Student: The target is a 2Fe-2S ferredoxin-type domain-containing protein from Bacillales.

Target sequence: MGLVQNQNKLEIQPIKGKLLLDAALQQGQDLKFKCRKGTCGVCTVKIEEGASHLHPPNDKEKKKLKMALNQGYRLACQSMIQ

Starting nanobody, numbered sequentially along its chain: QVQLQESGGGLVQAGDSLRLSCAASGRTSSIGGMGWFRQAPGKEREFVAASRYFPLYADSVKGRFTISRNNAKNTVYLQMNSLKPEDTAVYYCVAERKDSEELIHDADDVDYWGQGTQVTVSS

Here is the predicted structure of the unmutated complex.
Amino acid sequence: MGLVQNQNKLEIQPIKGKLLLDAALQQGQDLKFKCRKGTCGVCTVKIEEGASHLHPPNDKEKKKLKMALNQGYRLACQSMIQ
Amino acid sequence: QVQLQESGGGLVQAGDSLRLSCAASGRTSSIGGMGWFRQAPGKEREFVAASRYFPLYADSVKGRFTISRNNAKNTVYLQMNSLKPEDTAVYYCVAERKDSEELIHDADDVDYWGQGTQVTVSS
Repeated sequence: MGLVQNQNKLEIQPIKGKLLLDAALQQGQDLKFKCRKGTCGVCTVKIEEGASHLHPPNDKEKKKLKMALNQGYRLACQSMIQ
Repeated sequence: QVQLQESGGGLVQAGDSLRLSCAASGRTSSIGGMGWFRQAPGKEREFVAASRYFPLYADSVKGRFTISRNNAKNTVYLQMNSLKPEDTAVYYCVAERKDSEELIHDADDVDYWGQGTQVTVSS
């Protein structure tokens, strides 16, 4: 999967059942985060490739990101890999 | 309380560029996201761009406008390229409080409004 955060490209292998943030950190990617609760927005990433590996946005992502979901953004701390 | 002061508006020809600036003053440590709305004559205020953790653009300006911030100066910029007559509007600097749970998407998300600066694009 290809992600972008703050113009930094991140590459991860999807791990079924893990949160996107946890998979990224386990694979040594420098993904910035803070609250892990879906409230602060610091973990926002743009999905450039592999969006089909993620479950649909949850309620916290819908509330926080709204129209940004339509531009390919997700909360890494809330996005579950399927 | 926060005050927002826009600058850089004016009259230009279609195809020209303009750069808007907005400086925040007052309790600037309470500012979260900053951005821009615009209002054309006879129309509702519409979202243009915002930046808090990432830049977000209205579809009508994506690829032509670029938002940027200098957080140390509490200043937000809007670089407007390839201007069209349809971009003619009063441009408002906007900001939200840092404790806001909402990212700026519509007028209801805005905590602070600037006075506006006129941008006129002639054909």

Tutor: All the structures and binding outcomes we discuss are computed predictions rather than measurements.

Student: What does Glu102→Lys do in the nanobody's CDR3?

Tutor: The modelled interface improves. The starting design cannot be placed reliably on the target, whereas the mutant can, with Lys102 just grazing the target's Lys64. A faint contact between two positively charged residues does not explain the gain. The mutant becomes our reference, the best design so far.

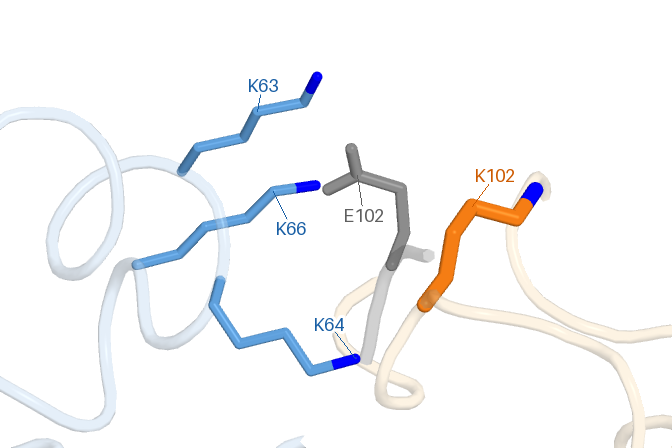
Glu102→Lys near the target's Lys63, Lys64 and Lys66, with the old side chain in gray, the new one in orange and target residues in blue. Only one of the repeated predictions is pictured each time, with dashes for its possible hydrogen bonds; the text follows the consensus of the predictions, so the two can differ.

Student: What about His105→Tyr, in the same loop?

Tutor: It is predicted to bind worse. His105 hydrogen-bonds to the backbone of the target's Leu65 and rests against Lys66 and Met67. Tyrosine touches all three but loses the hydrogen bond. That loss may outweigh the added packing in this model, which also includes a new contact between the binder's Leu56 and the target's Gln71. The reference keeps histidine.

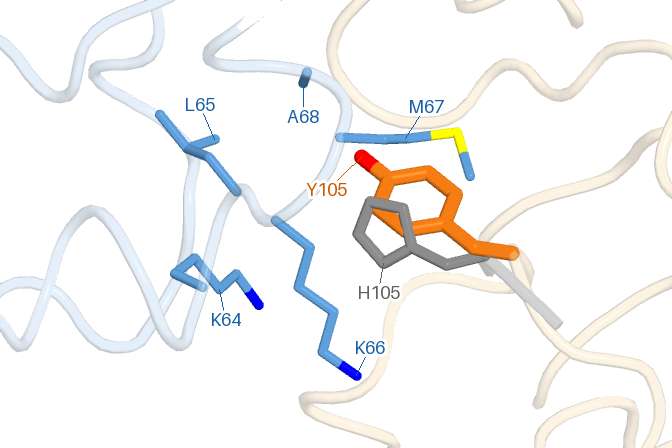
His105→Tyr beside target residues Lys64 to Ala68.

Student: And Leu103→Phe, also in CDR3?

Tutor: Predicted binding is reduced. Leu103 lies against the target's Lys64, in a helix. Phenylalanine is also hydrophobic, but in this design it leaves the binder's position uncertain, so there are no dependable contacts to explain the result. Leucine stays.

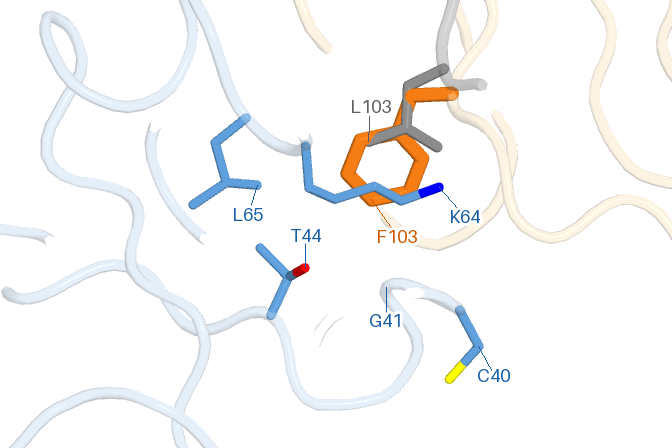
Leu103→Phe with the target's Cys40, Gly41, Thr44, Lys64 and Leu65.

Student: How does Tyr53→Leu fare in CDR2?

Tutor: The modelled interface deteriorates. Tyr53 covers Gly41 and Val42 in a target loop, and with leucine no reliable binding arrangement emerges. Glycine has no side chain and lets a flat ring approach the backbone closely, a fit that branched leucine may be unable to copy. We keep tyrosine.

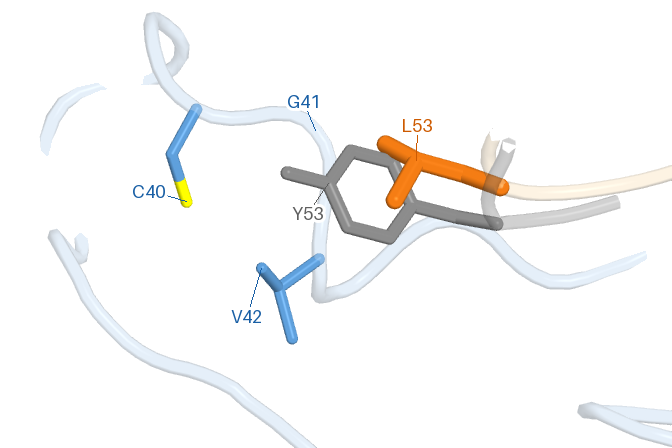
Tyr53→Leu beside the target's Cys40, Gly41 and Val42.

Student: What happens with Pro55→Ile, further along CDR2?

Tutor: That mutation is expected to hurt. The backbone of Pro55 hydrogen-bonds to Tyr73, on a target strand, while the isoleucine variant has no trustworthy placement. Isoleucine has a backbone carbonyl too, so what goes missing may be the way proline's ring restrains the loop. Proline remains.

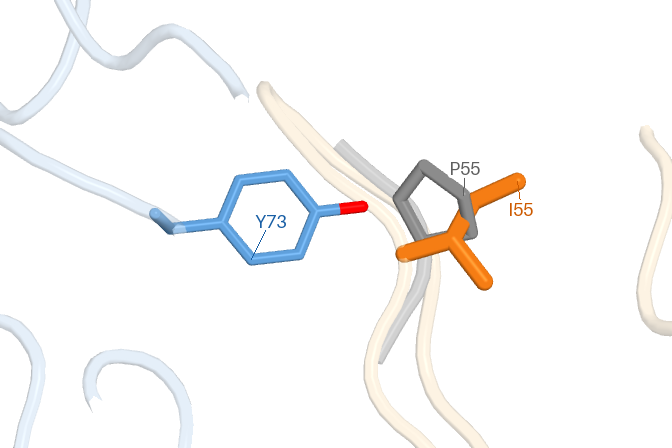
Pro55→Ile near the target's Tyr73.

Student: And Pro55→Val?

Tutor: It is predicted to destabilize the complex. Again a model with the bond to the target's Tyr73 gives way to an uncertain one. Valine is close to proline in size, which suggests that backbone shape matters more here than bulk. The reference is unchanged.

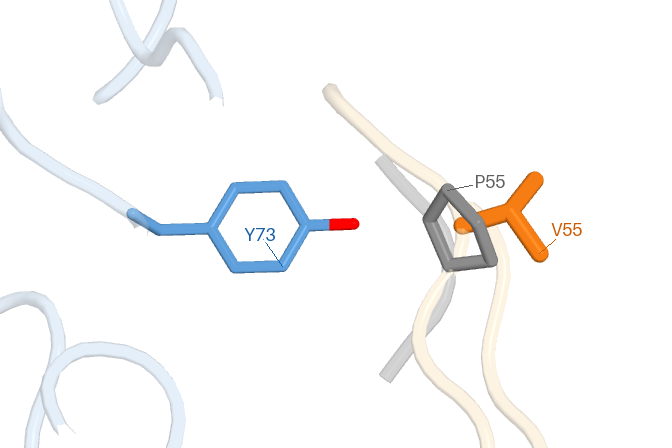
Pro55→Val near the target's Tyr73.

Student: What does the neighbouring Leu56→Trp do?

Tutor: Predicted binding is greatly improved. Leu56 touches Met67 and Ala68 on a helical stretch of the target, while tryptophan touches only Met67, so the gain does not come from reaching more residues. Methionine's flexible, sulfur-containing side chain often sits well against aromatic rings, and the broad indole may give it a better surface. Trp56 joins Lys102 in the reference.

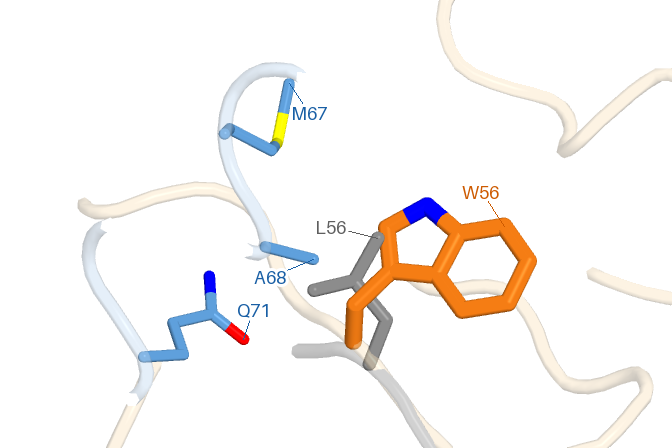
Leu56→Trp with the target's Met67, Ala68 and Gln71.

Student: How about Tyr53→Arg on that reference?

Tutor: It is predicted to bind far worse. Arginine keeps the contact with the target's Val42 and adds a hydrogen bond to the backbone of Cys40, but gives up Gly41. The binder's adjacent Phe54 also loses its packing against the target's Leu65 and Ala68. The new bond seems a poor trade for that nonpolar contact, and Tyr53 stays.

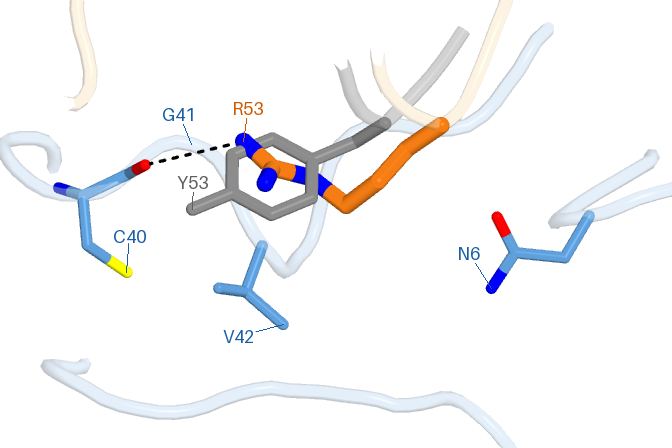
Tyr53→Arg with the target's Asn6, Cys40, Gly41 and Val42.

Student: Back in CDR3, what comes of His105→Trp?

Tutor: The modelled interface deteriorates sharply. Histidine bonds to the target's Leu65 backbone and touches Lys66 and Met67, but with tryptophan the binder cannot be positioned with confidence. The fused rings may be too wide to present a hydrogen-bond donor to that backbone. We do not carry it forward.

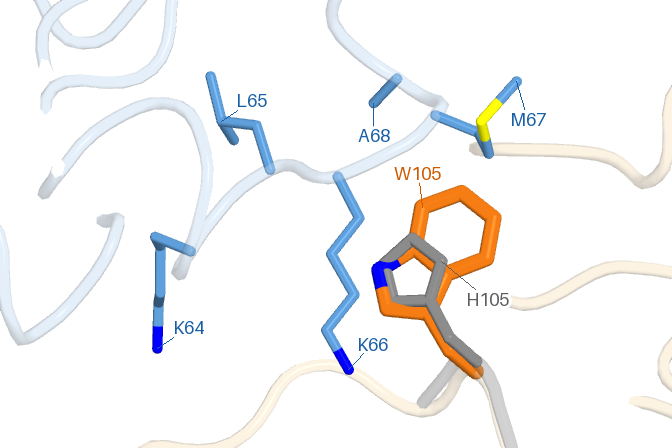
His105→Trp beside target residues Lys64 to Ala68.

Student: And Trp56→Tyr in CDR2?

Tutor: Predicted binding is reduced. Tyrosine loses tryptophan's contact with the target's Met67 and only brushes Ala68 and Gln71. Being aromatic is apparently not enough, and indole's larger nonpolar face may be what suits the methionine. Tryptophan is retained.

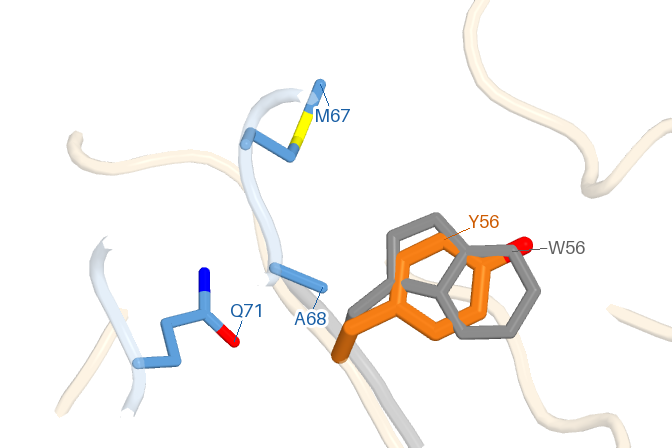
Trp56→Tyr with the target's Met67, Ala68 and Gln71.

Student: What does His105→Tyr do with Trp56 present?

Tutor: This time it is predicted to stabilize the complex. Tyrosine hydrogen-bonds to the target backbone at both Lys64 and Leu65, where histidine bonds only to Leu65, and it lies against Leu65, Lys66 and Met67. In the earlier step it made neither bond. The two backgrounds differ only at position 56, so Trp56 may seat the binder in a way that lets tyrosine reach those backbone groups. Tyr105 enters the reference.

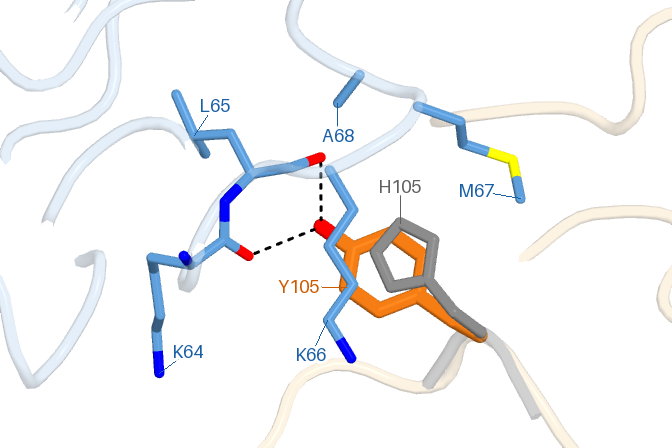
His105→Tyr beside target residues Lys64 to Ala68.

Student: And Tyr53→Arg alongside Tyr105?

Tutor: It is expected to hurt badly. The reference has Tyr53 over the target's Gly41 and Val42, while the arginine variant now lacks any dependable placement. In both backgrounds, a flexible charged chain seems a poor substitute for the ring. Tyrosine stays.

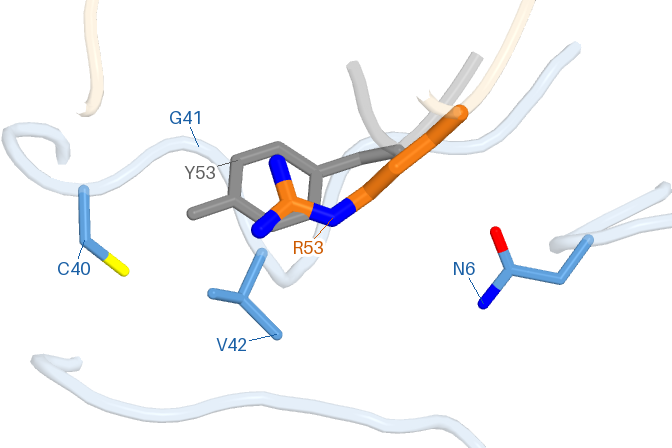
Tyr53→Arg with the target's Asn6, Cys40, Gly41 and Val42.

Student: What about Tyr53→Trp?

Tutor: That is predicted to bind much worse. Tryptophan still covers the target's Gly41 and Val42 and adds Cys40, so the contacts alone do not account for the drop. Taken with leucine and arginine, it suggests that this loop favors tyrosine's particular size and shape. The reference stands.

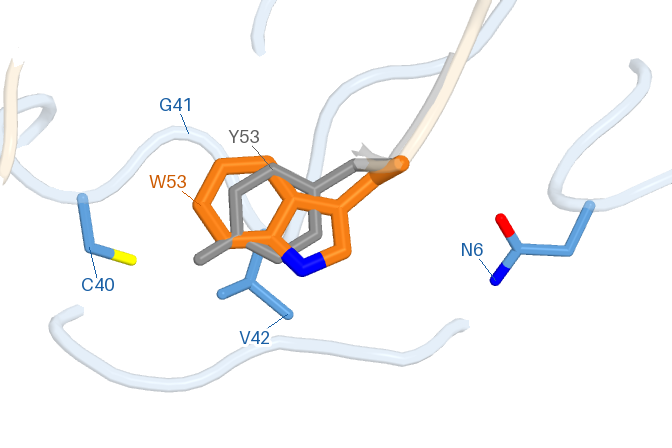
Tyr53→Trp with the target's Asn6, Cys40, Gly41 and Val42.

Student: How does Leu103→His turn out in CDR3?

Tutor: Predicted binding is greatly reduced. Leucine rests on the target's Lys64, and with histidine the arrangement of the complex becomes uncertain. Lysine has a long hydrocarbon stem below its charged tip, which may suit a nonpolar neighbour better than a polar imidazole. We keep leucine.

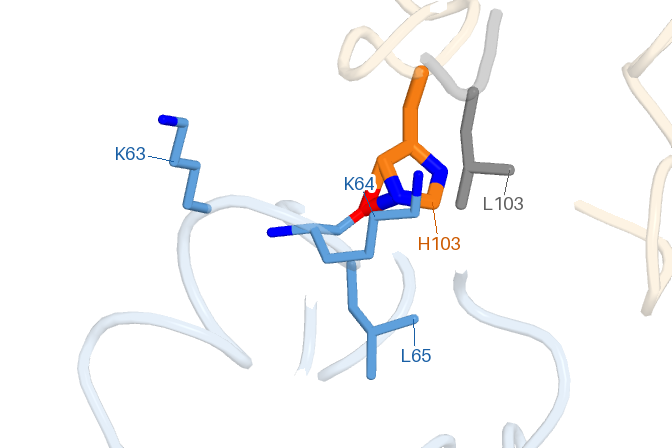
Leu103→His beside the target's Lys63, Lys64 and Leu65.

Student: And Trp56→Ser in CDR2?

Tutor: It is predicted to destabilize the complex severely. Tryptophan leans on the target's Met67, and the serine variant cannot be reliably placed. Small, polar serine offers almost no surface for a methionine, which fits the idea that this position needs a broad nonpolar face. Trp56 remains.

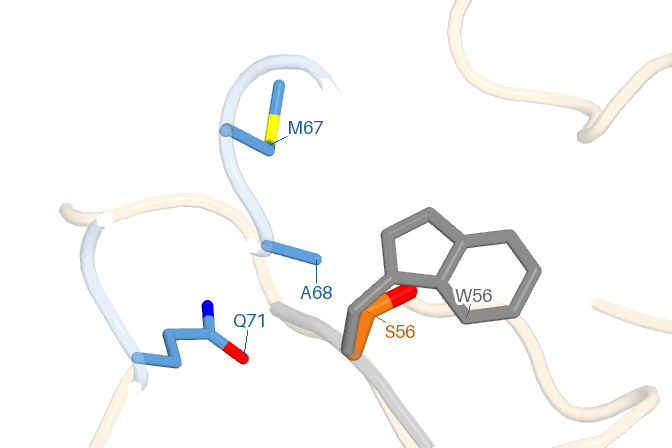
Trp56→Ser with the target's Met67, Ala68 and Gln71.

Student: What does Leu103→Phe do in the current reference?

Tutor: Here the modelled interface improves. Leucine touches only the target's Lys64, whereas phenylalanine reaches Gly41, Lys64 and Leu65, spanning the loop and the helix. The binder's Tyr105 also gains packing against Lys64. The same mutation was unfavorable before Trp56 and Tyr105 were present, so they may position CDR3 to use the larger ring, though these steps do not separate their roles. Phe103 is carried forward.

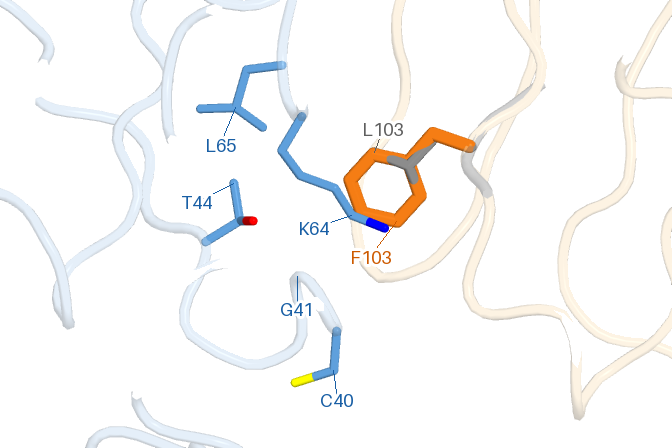
Leu103→Phe with the target's Cys40, Gly41, Thr44, Lys64 and Leu65.

Student: Which design is best overall?

Tutor: The one combining Leu56→Trp, Glu102→Lys, Leu103→Phe and His105→Tyr. It is predicted to bind far better than the start, and its interface is modelled with confidence.

Final sequence: QVQLQESGGGLVQAGDSLRLSCAASGRTSSIGGMGWFRQAPGKEREFVAASRYFPWYADSVKGRFTISRNNAKNTVYLQMNSLKPEDTAVYYCVAERKDSEKFIYDADDVDYWGQGTQVTVSS

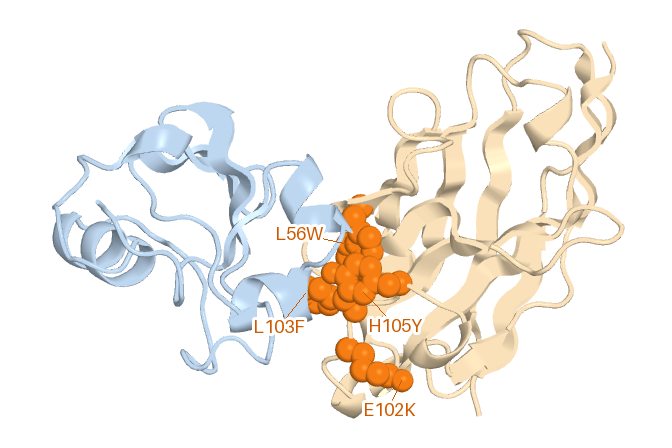
The whole final complex, with the target in pale blue, the binder in pale orange and the side chains that differ from the start as orange spheres.

Student: So what does this target want from a binder?

Tutor: The predictions favor aromatic side chains fitted around two target features, the Cys40 to Val42 loop and the largely helical stretch from Lys64 to Gln71.

In the binder's CDR2, they favor tyrosine at 53 over the target's Gly41 and Val42, proline at 55 with its backbone bonded to Tyr73, and tryptophan at 56 against Met67. In CDR3, they favor phenylalanine at 103 across Gly41, Lys64 and Leu65, and tyrosine at 105, which combines packing with hydrogen bonds to the target backbone. Lysine is preferred to glutamate at 102, though its contacts do not show why.

Several binder residues that are never mutated complete the modelled interface. Phe54 lies against the target's Thr44, Leu65, Ala68 and Tyr73, and Glu101 touches Cys40 and makes a backbone hydrogen bond to Lys64. Tyr57 makes one to Gln71, while the framework's Phe47 and Lys62 meet Met67 and Gln71 respectively.

The predictions argue against leucine, arginine or tryptophan at 53, isoleucine or valine at 55, and the smaller leucine, tyrosine or serine at 56. They also disfavor histidine at 103 and tryptophan at 105, so a larger ring or an extra contact is no guarantee of a gain. Context matters too: Tyr105 is expected to help only once Trp56 is present, and Phe103 only in the design that already has both.